# Antibody design against an archaeal p60 katanin

The target is the AAA family ATPase, p60 katanin, from Sulfolobaceae, possibly a single domain of it.

Target sequence: MSAQVMLEDMARKYAILAVKADKEGKVDDAITYYKKAIEVLSQIIVLYPESVARTAYEQMINEYKKRISYLEKVLPASSDGSG

Starting antibody Fv, numbered sequentially along each chain: VH: QVQLVQSGAEVKKPGSSVKVSCKASGGTFELDIFGWVRQAPGQGLEWVGSVVPGLGSTNYARKFQGRVTITADKSSNIAYMELTSLRFEDTAVYYCARIEPVGLDPDDGRFNLAIDVWGQGTTVTVSS VL: QSALTQPPSASGSPGQSVTISCTGTYNDIGRSNSVSWYQQHAGKVPKLMIFEVSKRPSGVPDRFSGSKSGNTASLTVSGLQAEDEADYYCSSTEDDEISLVFGGGTKLTVL

Predicted starting complex, target first:
Amino acid sequence: MSAQVMLEDMARKYAILAVKADKEGKVDDAITYYKKAIEVLSQIIVLYPESVARTAYEQMINEYKKRISYLEKVLPASSDGSG
Amino acid sequence: QVQLVQSGAEVKKPGSSVKVSCKASGGTFELDIFGWVRQAPGQGLEWVGSVVPGLGSTNYARKFQGRVTITADKSSNIAYMELTSLRFEDTAVYYCARIEPVGLDPDDGRFNLAIDVWGQGTTVTVSS
Amino acid sequence: QSALTQPPSASGSPGQSVTISCTGTYNDIGRSNSVSWYQQHAGKVPKLMIFEVSKRPSGVPDRFSGSKSGNTASLTVSGLQAEDEADYYCSSTEDDEISLVFGGGTKLTVL
């Protein structure tokens, strides 16, 4: 399995956790995992700048950044130990 | 390459509890999702519940609500299932499983789930 | 909790095709592509054969195929072979949770 495929799998797993946390109202966890997904996708772009999937990576990064911005600015920090 | 290795067989009396362990290797435990499925002798597969170790989130089938606790220890990469107030009908093989979200669309509000890795199973026998 | 309904048994001769049905509700099968199929030989752990209605994991032969129409999913085993004799279970995701529901299983006999 290539390094690109391994990084894609890692980014996918971070995104899954982010979406699950987001649906559960765990805002801090959601932001954390969206940021980690962005970090991995950004690293794929640096390592494989000519990849045919680059546009898809960039679109996912933009989408997650928009979601983070929403979560940080319009929702209170309801996840600060929401327990 | 992910492997799930479960604890050994248990013989228990009615009214007692059992805790089955599931050691995960070859993957990224914190990022994975784990579930438990049981199979009574001669019977079909039955969903017990799940845990998301990275979030601590759990889901329990309604039949087991109040009697089952599923946990995950990220430091050791072990998932656990504890079933209390054991009855004769709890006699079964208990499988741990890795749950793979094979289709994800947050706008549809639903994950398509599959079990891609199974543990070897732990036989729990409830006998007086 | 809805159960998925499968015939308790199915049979065919070597080389034939056999189709196993799995019927649920709109919420279990009709509205989503969350149907999976598992094969279990006697005394063995289950093995994933089909996911997302019709997709095969690597290493599963293409004579195993899946489809869905309305609230009924189907597993078709073509070119039936002796080693296909096993129990087959369908499953679906229950609601918007990390939760599965299984069919009761179908014992496939190769005559």

All structures and binding outcomes described here are computed predictions, not measurements.

## The heavy CDR-H3 loop

The first step was heavy D105I, at an aspartate with no steady contact to the target. The variant ranked far higher than the starting design and became the incumbent, the design on which the next change was made. The isoleucine packed against target I16. Heavy I33 also reached target I16, heavy P101 met target R12, and heavy L104 met target M60. The heavy G54 backbone lost its hydrogen bond to target Y33, and heavy E100 its salt bridge with target R12. Aspartate is costly to pull out of water, so a nonpolar replacement probably let the loop settle onto this hydrophobic patch.

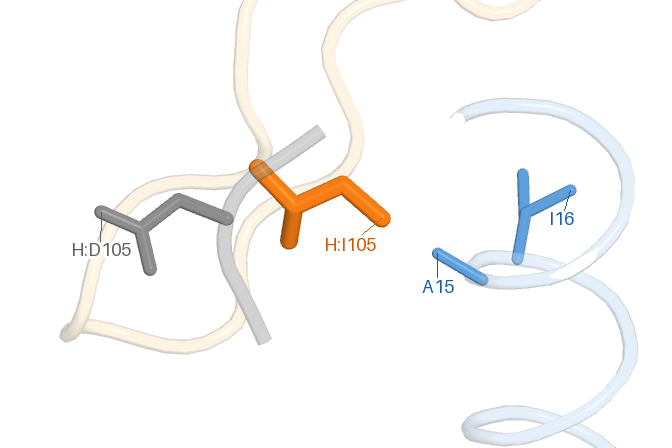
Heavy D105I near target A15 and I16, with the old binder laid onto the new pose and, as in all close-ups, the old side chain gray, the new one orange and target residues blue. Here and below, any dashes link polar atoms that lie close in one sampled model; the text counts only contacts that most of the models share.

Heavy E100K reversed the charge of a glutamate that only grazed target K13. It ranked lower and was dropped. The lysine formed a salt bridge with target D9, but heavy P101 lost a backbone hydrogen bond to target R12. With target R12 and K13 nearby, an added positive charge may have cost more than the new ion pair repaid.

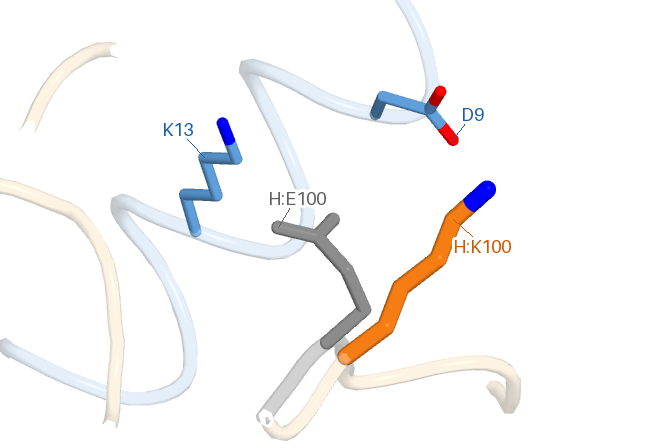
Heavy E100K with target D9 and K13.

## Contacts from the heavy loops

In CDR-H2, heavy G54P replaced a glycine that lightly brushed target Y33. The ranking was about level, so the incumbent stayed. Proline packed against target L17, and heavy I105 picked up target V19. The site apparently had room for a small ring, but the extra contact brought no predicted benefit.

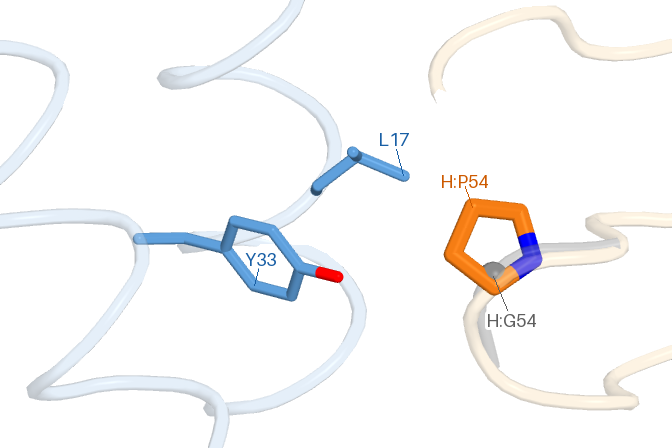
Heavy G54P with target L17 and Y33.

The next step, heavy L104I, altered a CDR-H3 leucine resting on target M60. It ranked much the same and was not kept. Isoleucine, which branches closer to the backbone, made no lasting contact, suggesting that the packing on target M60 contributed little.

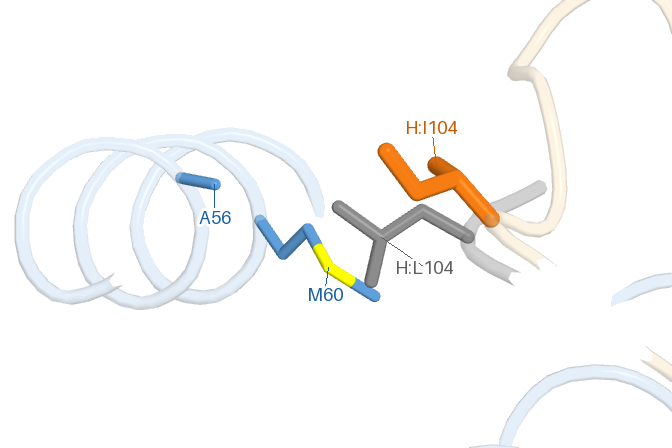
Heavy L104I with target A56 and M60.

Heavy L31F put an aromatic ring in place of the CDR-H1 leucine lying against target Y14. This design ranked far lower and was discarded. It could not be placed on the target with confidence, so no new contacts could be read. Phenylalanine is also hydrophobic, so its larger, flatter shape was the likelier problem.

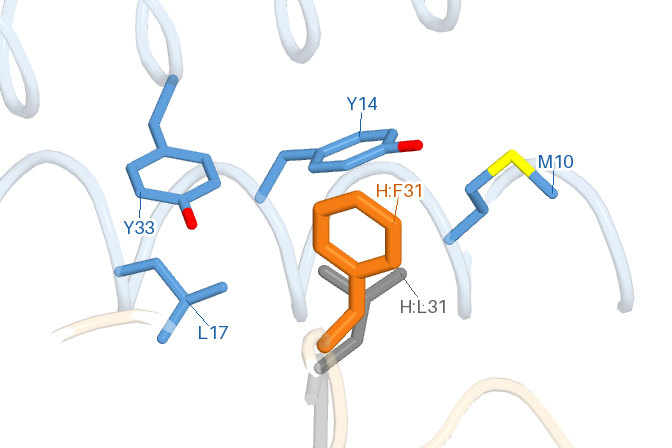
Heavy L31F with target M10, Y14, L17 and Y33.

Heavy P101T changed a proline that packed on target R12, K13 and I16 and hydrogen-bonded to R12 through its backbone. The ranking hardly moved, and proline was retained. Threonine kept the backbone bond and the contact with target I16, and added another hydrogen bond to target R12. Heavy E30 and G54 regained hydrogen bonds to target Y33, and heavy E100 its salt bridge with target R12, while heavy I33 left target I16. Polar gains seem to have roughly balanced lost packing.

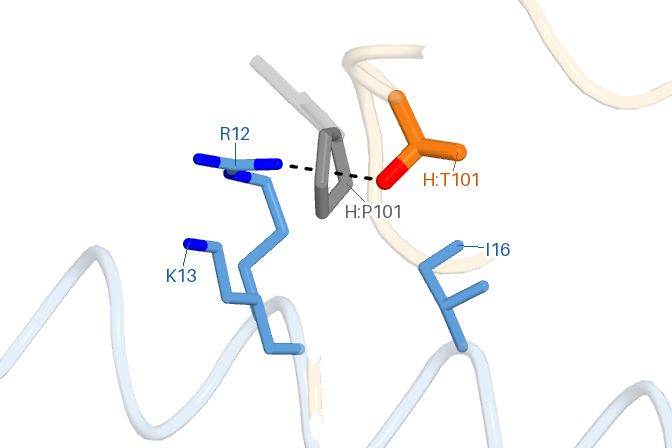
Heavy P101T with target R12, K13 and I16.

Heavy S57Y enlarged a CDR-H2 serine that hydrogen-bonded to target E24. The result ranked far below the incumbent and was set aside. Its binding arrangement was uncertain. Tyrosine also carries a hydroxyl, but holds it much farther from the backbone, and probably could not fit where serine made its short link.

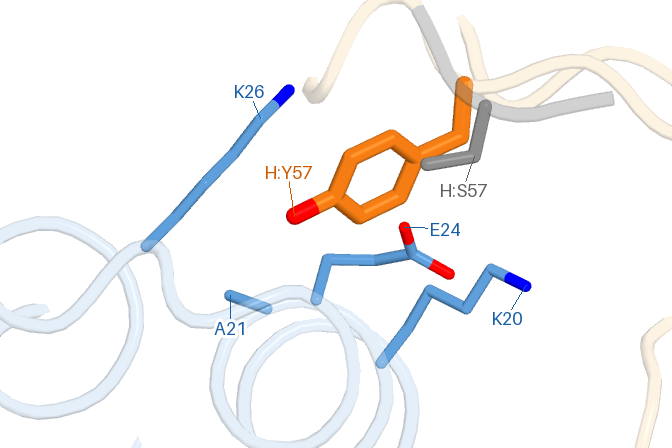
Heavy S57Y with target K20, A21, E24 and K26.

Heavy E100R returned to the glutamate at the edge of target K13. This change ranked far lower and was rejected. The arginine sat close to the like charge of target R12, the antibody shifted on the target, and light E97 lost its salt bridge with target K20. Together with the lysine result, this suggests that positive charge is unwelcome here.

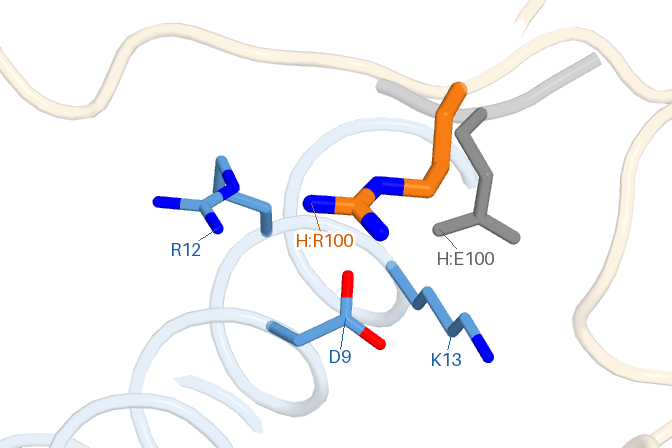
Heavy E100R with target D9, R12 and K13.

Heavy L31Q tried a polar side chain in place of the leucine on target Y14. The variant fell far lower in the ranking, leaving the incumbent in place. No reliable model of the complex emerged. Glutamine is near leucine in size but less hydrophobic, so the substitutions at this site together imply a need for both nonpolar character and the right shape.

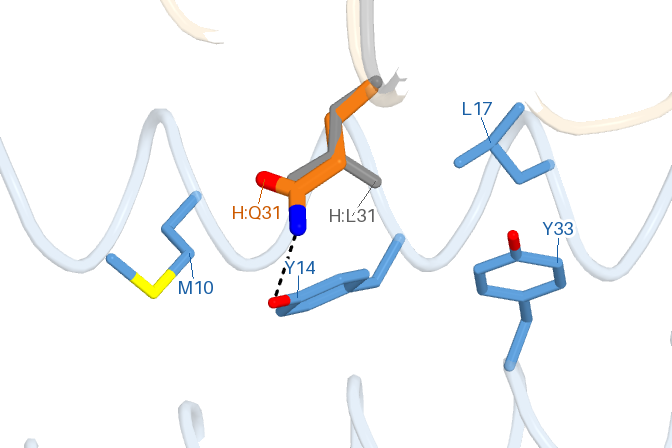
Heavy L31Q with target M10, Y14, L17 and Y33.

## Around target K13, I16 and K20

Light E97K reversed the charge of the CDR-L3 glutamate paired with target K20. It ranked far lower and was not adopted. The prediction gave no dependable placement, but the likely cause is simple: an attraction was replaced by repulsion between lysines.

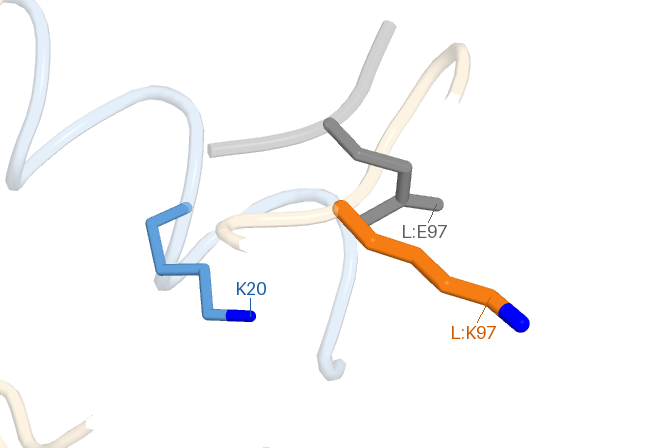
Light E97K with target K20.

Heavy L55Y changed a well-connected CDR-H2 leucine, which packed against target L17, K20, A21 and D29 and made a backbone hydrogen bond to target K26. The incumbent held, as the variant ranked far lower. Where it would sit was unclear. Leucine seems to fit this pocket closely, in a way that a long, flat ring could not reproduce.

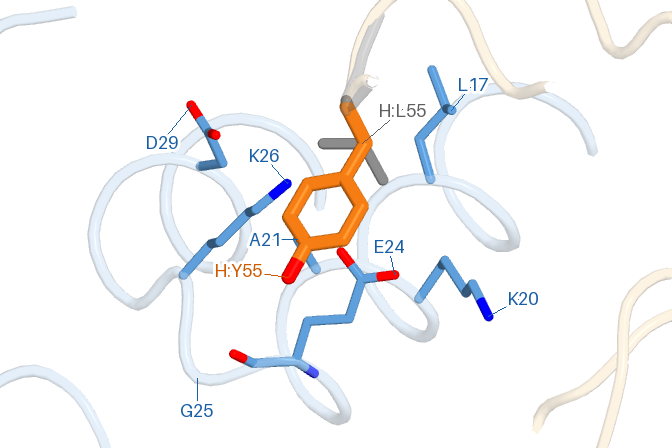
Heavy L55Y, laid onto the earlier design's pose, with target L17, K20, A21, E24, K26 and D29.

Heavy L113H replaced a CDR-H3 leucine that made only glancing contact with target I16. The design ranked far lower and was dropped. Histidine touched target I16 just as lightly, while heavy I33 lost its packing there. These contacts hardly explain so large a fall, though the leucine may have supported neighboring binder residues from behind.

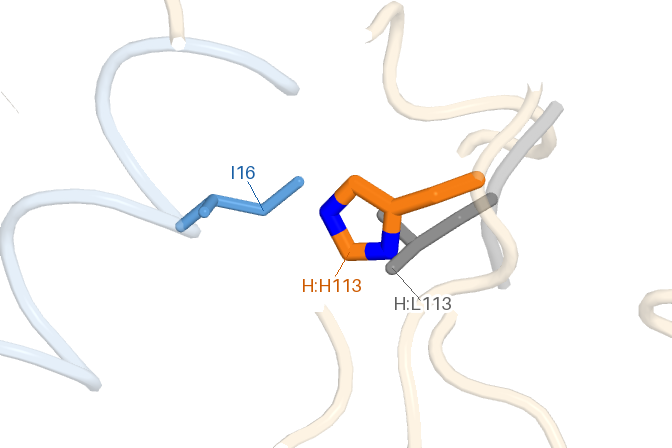
Heavy L113H with target I16.

Heavy D32S removed the CDR-H1 carboxylate that formed a salt bridge with target K13. A far lower ranking followed, and aspartate stayed. The complex could not be modelled confidently. Serine can hydrogen-bond but cannot offset a positive charge, which may matter especially because heavy R98 also lay close to target K13.

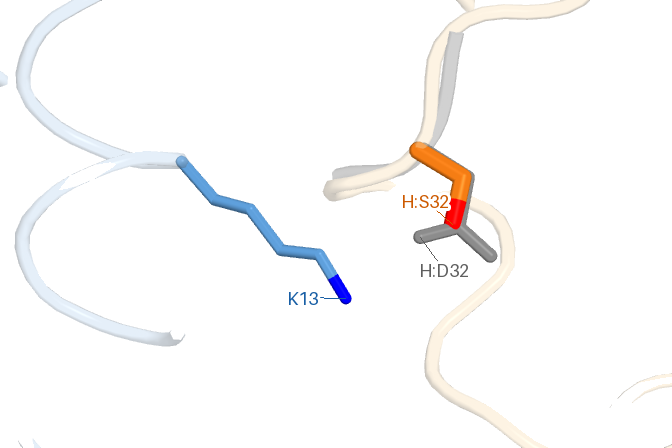
Heavy D32S with target K13.

## The CDR-L3 and CDR-H3 loops

Light D95G removed the side chain of an aspartate that had no stable contact with the target. The variant ranked higher and became the new incumbent. Glycine made no contact either, but the neighboring light D96 gained a salt bridge and a backbone hydrogen bond with target K23. Glycine allows backbone angles that other residues resist, and probably let the loop turn this neighbor toward the lysine.

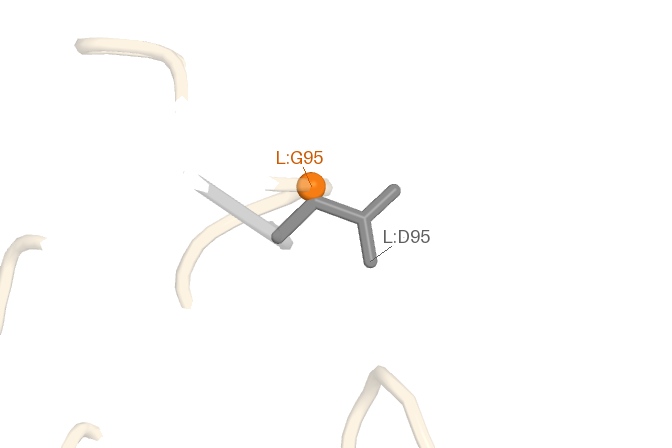
Light D95G, with no target residue close enough to be drawn.

Heavy V102E introduced a negative charge at a valine that just reached target R12. It ranked far lower than the new incumbent and was discarded. The glutamate also only skimmed target R12, forming no salt bridge. Heavy I105 lost its packing on target A15, and light D96 its salt bridge with target K23. Valine may have helped shape CDR-H3, and a nearby opposite charge was apparently no substitute.

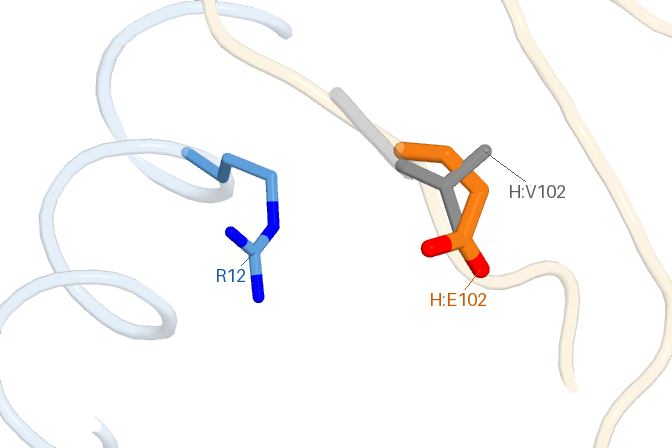
Heavy V102E with target R12.

## CDR-H2 and target L17

Heavy G54R placed a long, charged side chain at the glycine beside target Y33. This step ranked lower, so glycine remained. Arginine packed on target L17 and Y33 and hydrogen-bonded to Y33. However, heavy L55 lost its contact with target Y33, heavy I105 left target A15, and the salt bridge between light D96 and target K23 broke. Whereas compact proline had been tolerated, arginine probably made its contacts by displacing others.

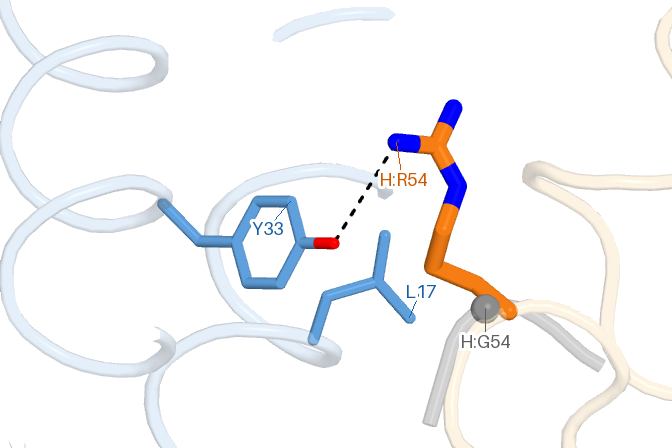
Heavy G54R with target L17 and Y33.

Heavy L55M was a conservative swap of the leucine then nestled among target L17, K20, A21, D29 and Y33, with its backbone bonded to target K26. It ranked far lower and was not carried forward. No trustworthy bound structure resulted. Methionine is hydrophobic but unbranched and flexible, so, taken with tyrosine, it suggests that this pocket selects for leucine's particular shape.

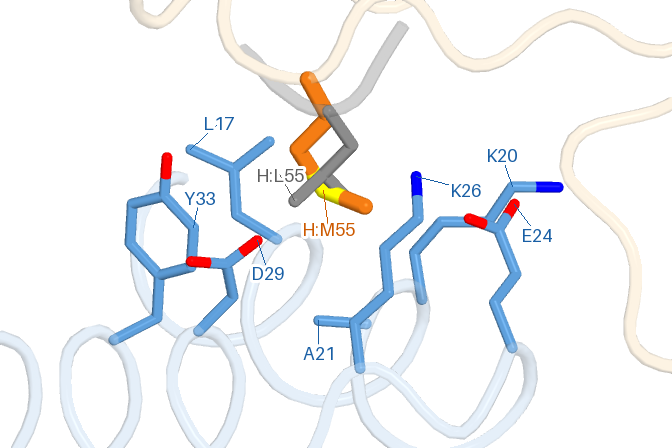
Heavy L55M with target L17, K20, A21, E24, K26, D29 and Y33.

## CDR-H3 and the helix bearing target Y64

Heavy D107I replaced an aspartate that had no persistent partner on the target. The design ranked higher and took over as the incumbent. Isoleucine packed against target E63, Y64 and R67, and heavy I105 gained contact with target R12. Heavy L55 lost its packing on target Y33, and hydrogen bonds from heavy S57 to target K26 and from the heavy G109 backbone to target K23 disappeared. The gain probably came from covering the tyrosine ring and the nonpolar stems of its charged neighbors, while taking a negative charge away from target E63.

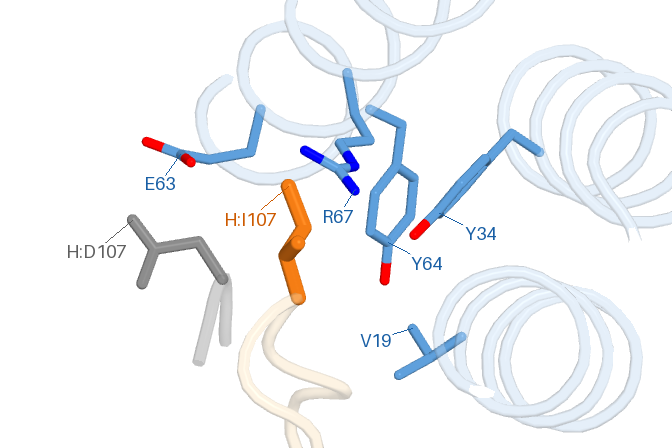
Heavy D107I with target V19, Y34, E63, Y64 and R67.

## What the target wants from a binder

The best design overall carried heavy D105I + heavy D107I + light D95G. It ranked far higher than the start, and its interface was predicted with confidence.

Final sequence: VH: QVQLVQSGAEVKKPGSSVKVSCKASGGTFELDIFGWVRQAPGQGLEWVGSVVPGLGSTNYARKFQGRVTITADKSSNIAYMELTSLRFEDTAVYYCARIEPVGLIPIDGRFNLAIDVWGQGTTVTVSS VL: QSALTQPPSASGSPGQSVTISCTGTYNDIGRSNSVSWYQQHAGKVPKLMIFEVSKRPSGVPDRFSGSKSGNTASLTVSGLQAEDEADYYCSSTEGDEISLVFGGGTKLTVL

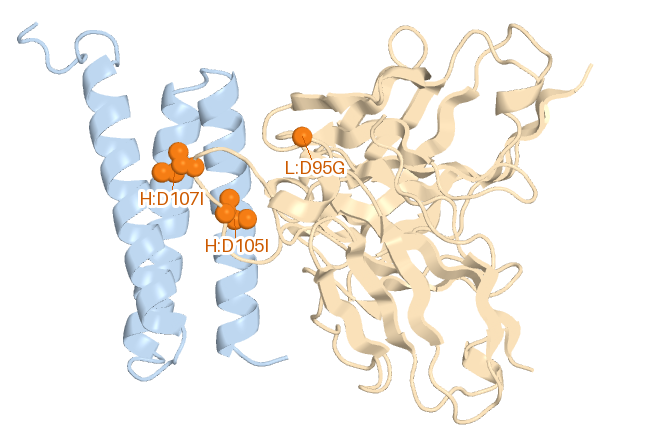
The whole final complex, with the target pale blue, the binder pale orange and side chains that differ from the start as orange spheres.

The predictions favor a hydrophobic center around target I16, covered by heavy I33, P101, I105 and F111 and light I98. Isoleucines at heavy 105 and 107 extend it toward target A15 and Y64, with the heavy I105 backbone also hydrogen-bonding to Y64. They favor leucine at heavy 31, against target K13 and Y14, and at heavy 55, in the pocket by target L17, K20 and A21.

Around this center, the modelled interface prefers acidic partners for target lysines: heavy D32 for K13 and light E97 for K20. It also favors a small hydrogen-bonding residue at heavy 57 for target E24, and glycine at light 95, beside the backbone bond from light D96 to target K23.

The predictions argue against positive charge at heavy 100 or light 97, bulky residues at heavy 54 or 57, and polar replacements for heavy V102 or L113, even though those residues hardly touch the target. Modest swaps at heavy 54, 101 and 104 were tolerated without benefit. Every change that raised the ranking replaced an aspartate lacking a steady target contact, whereas removing heavy D32, which had a partner, was predicted to be very costly.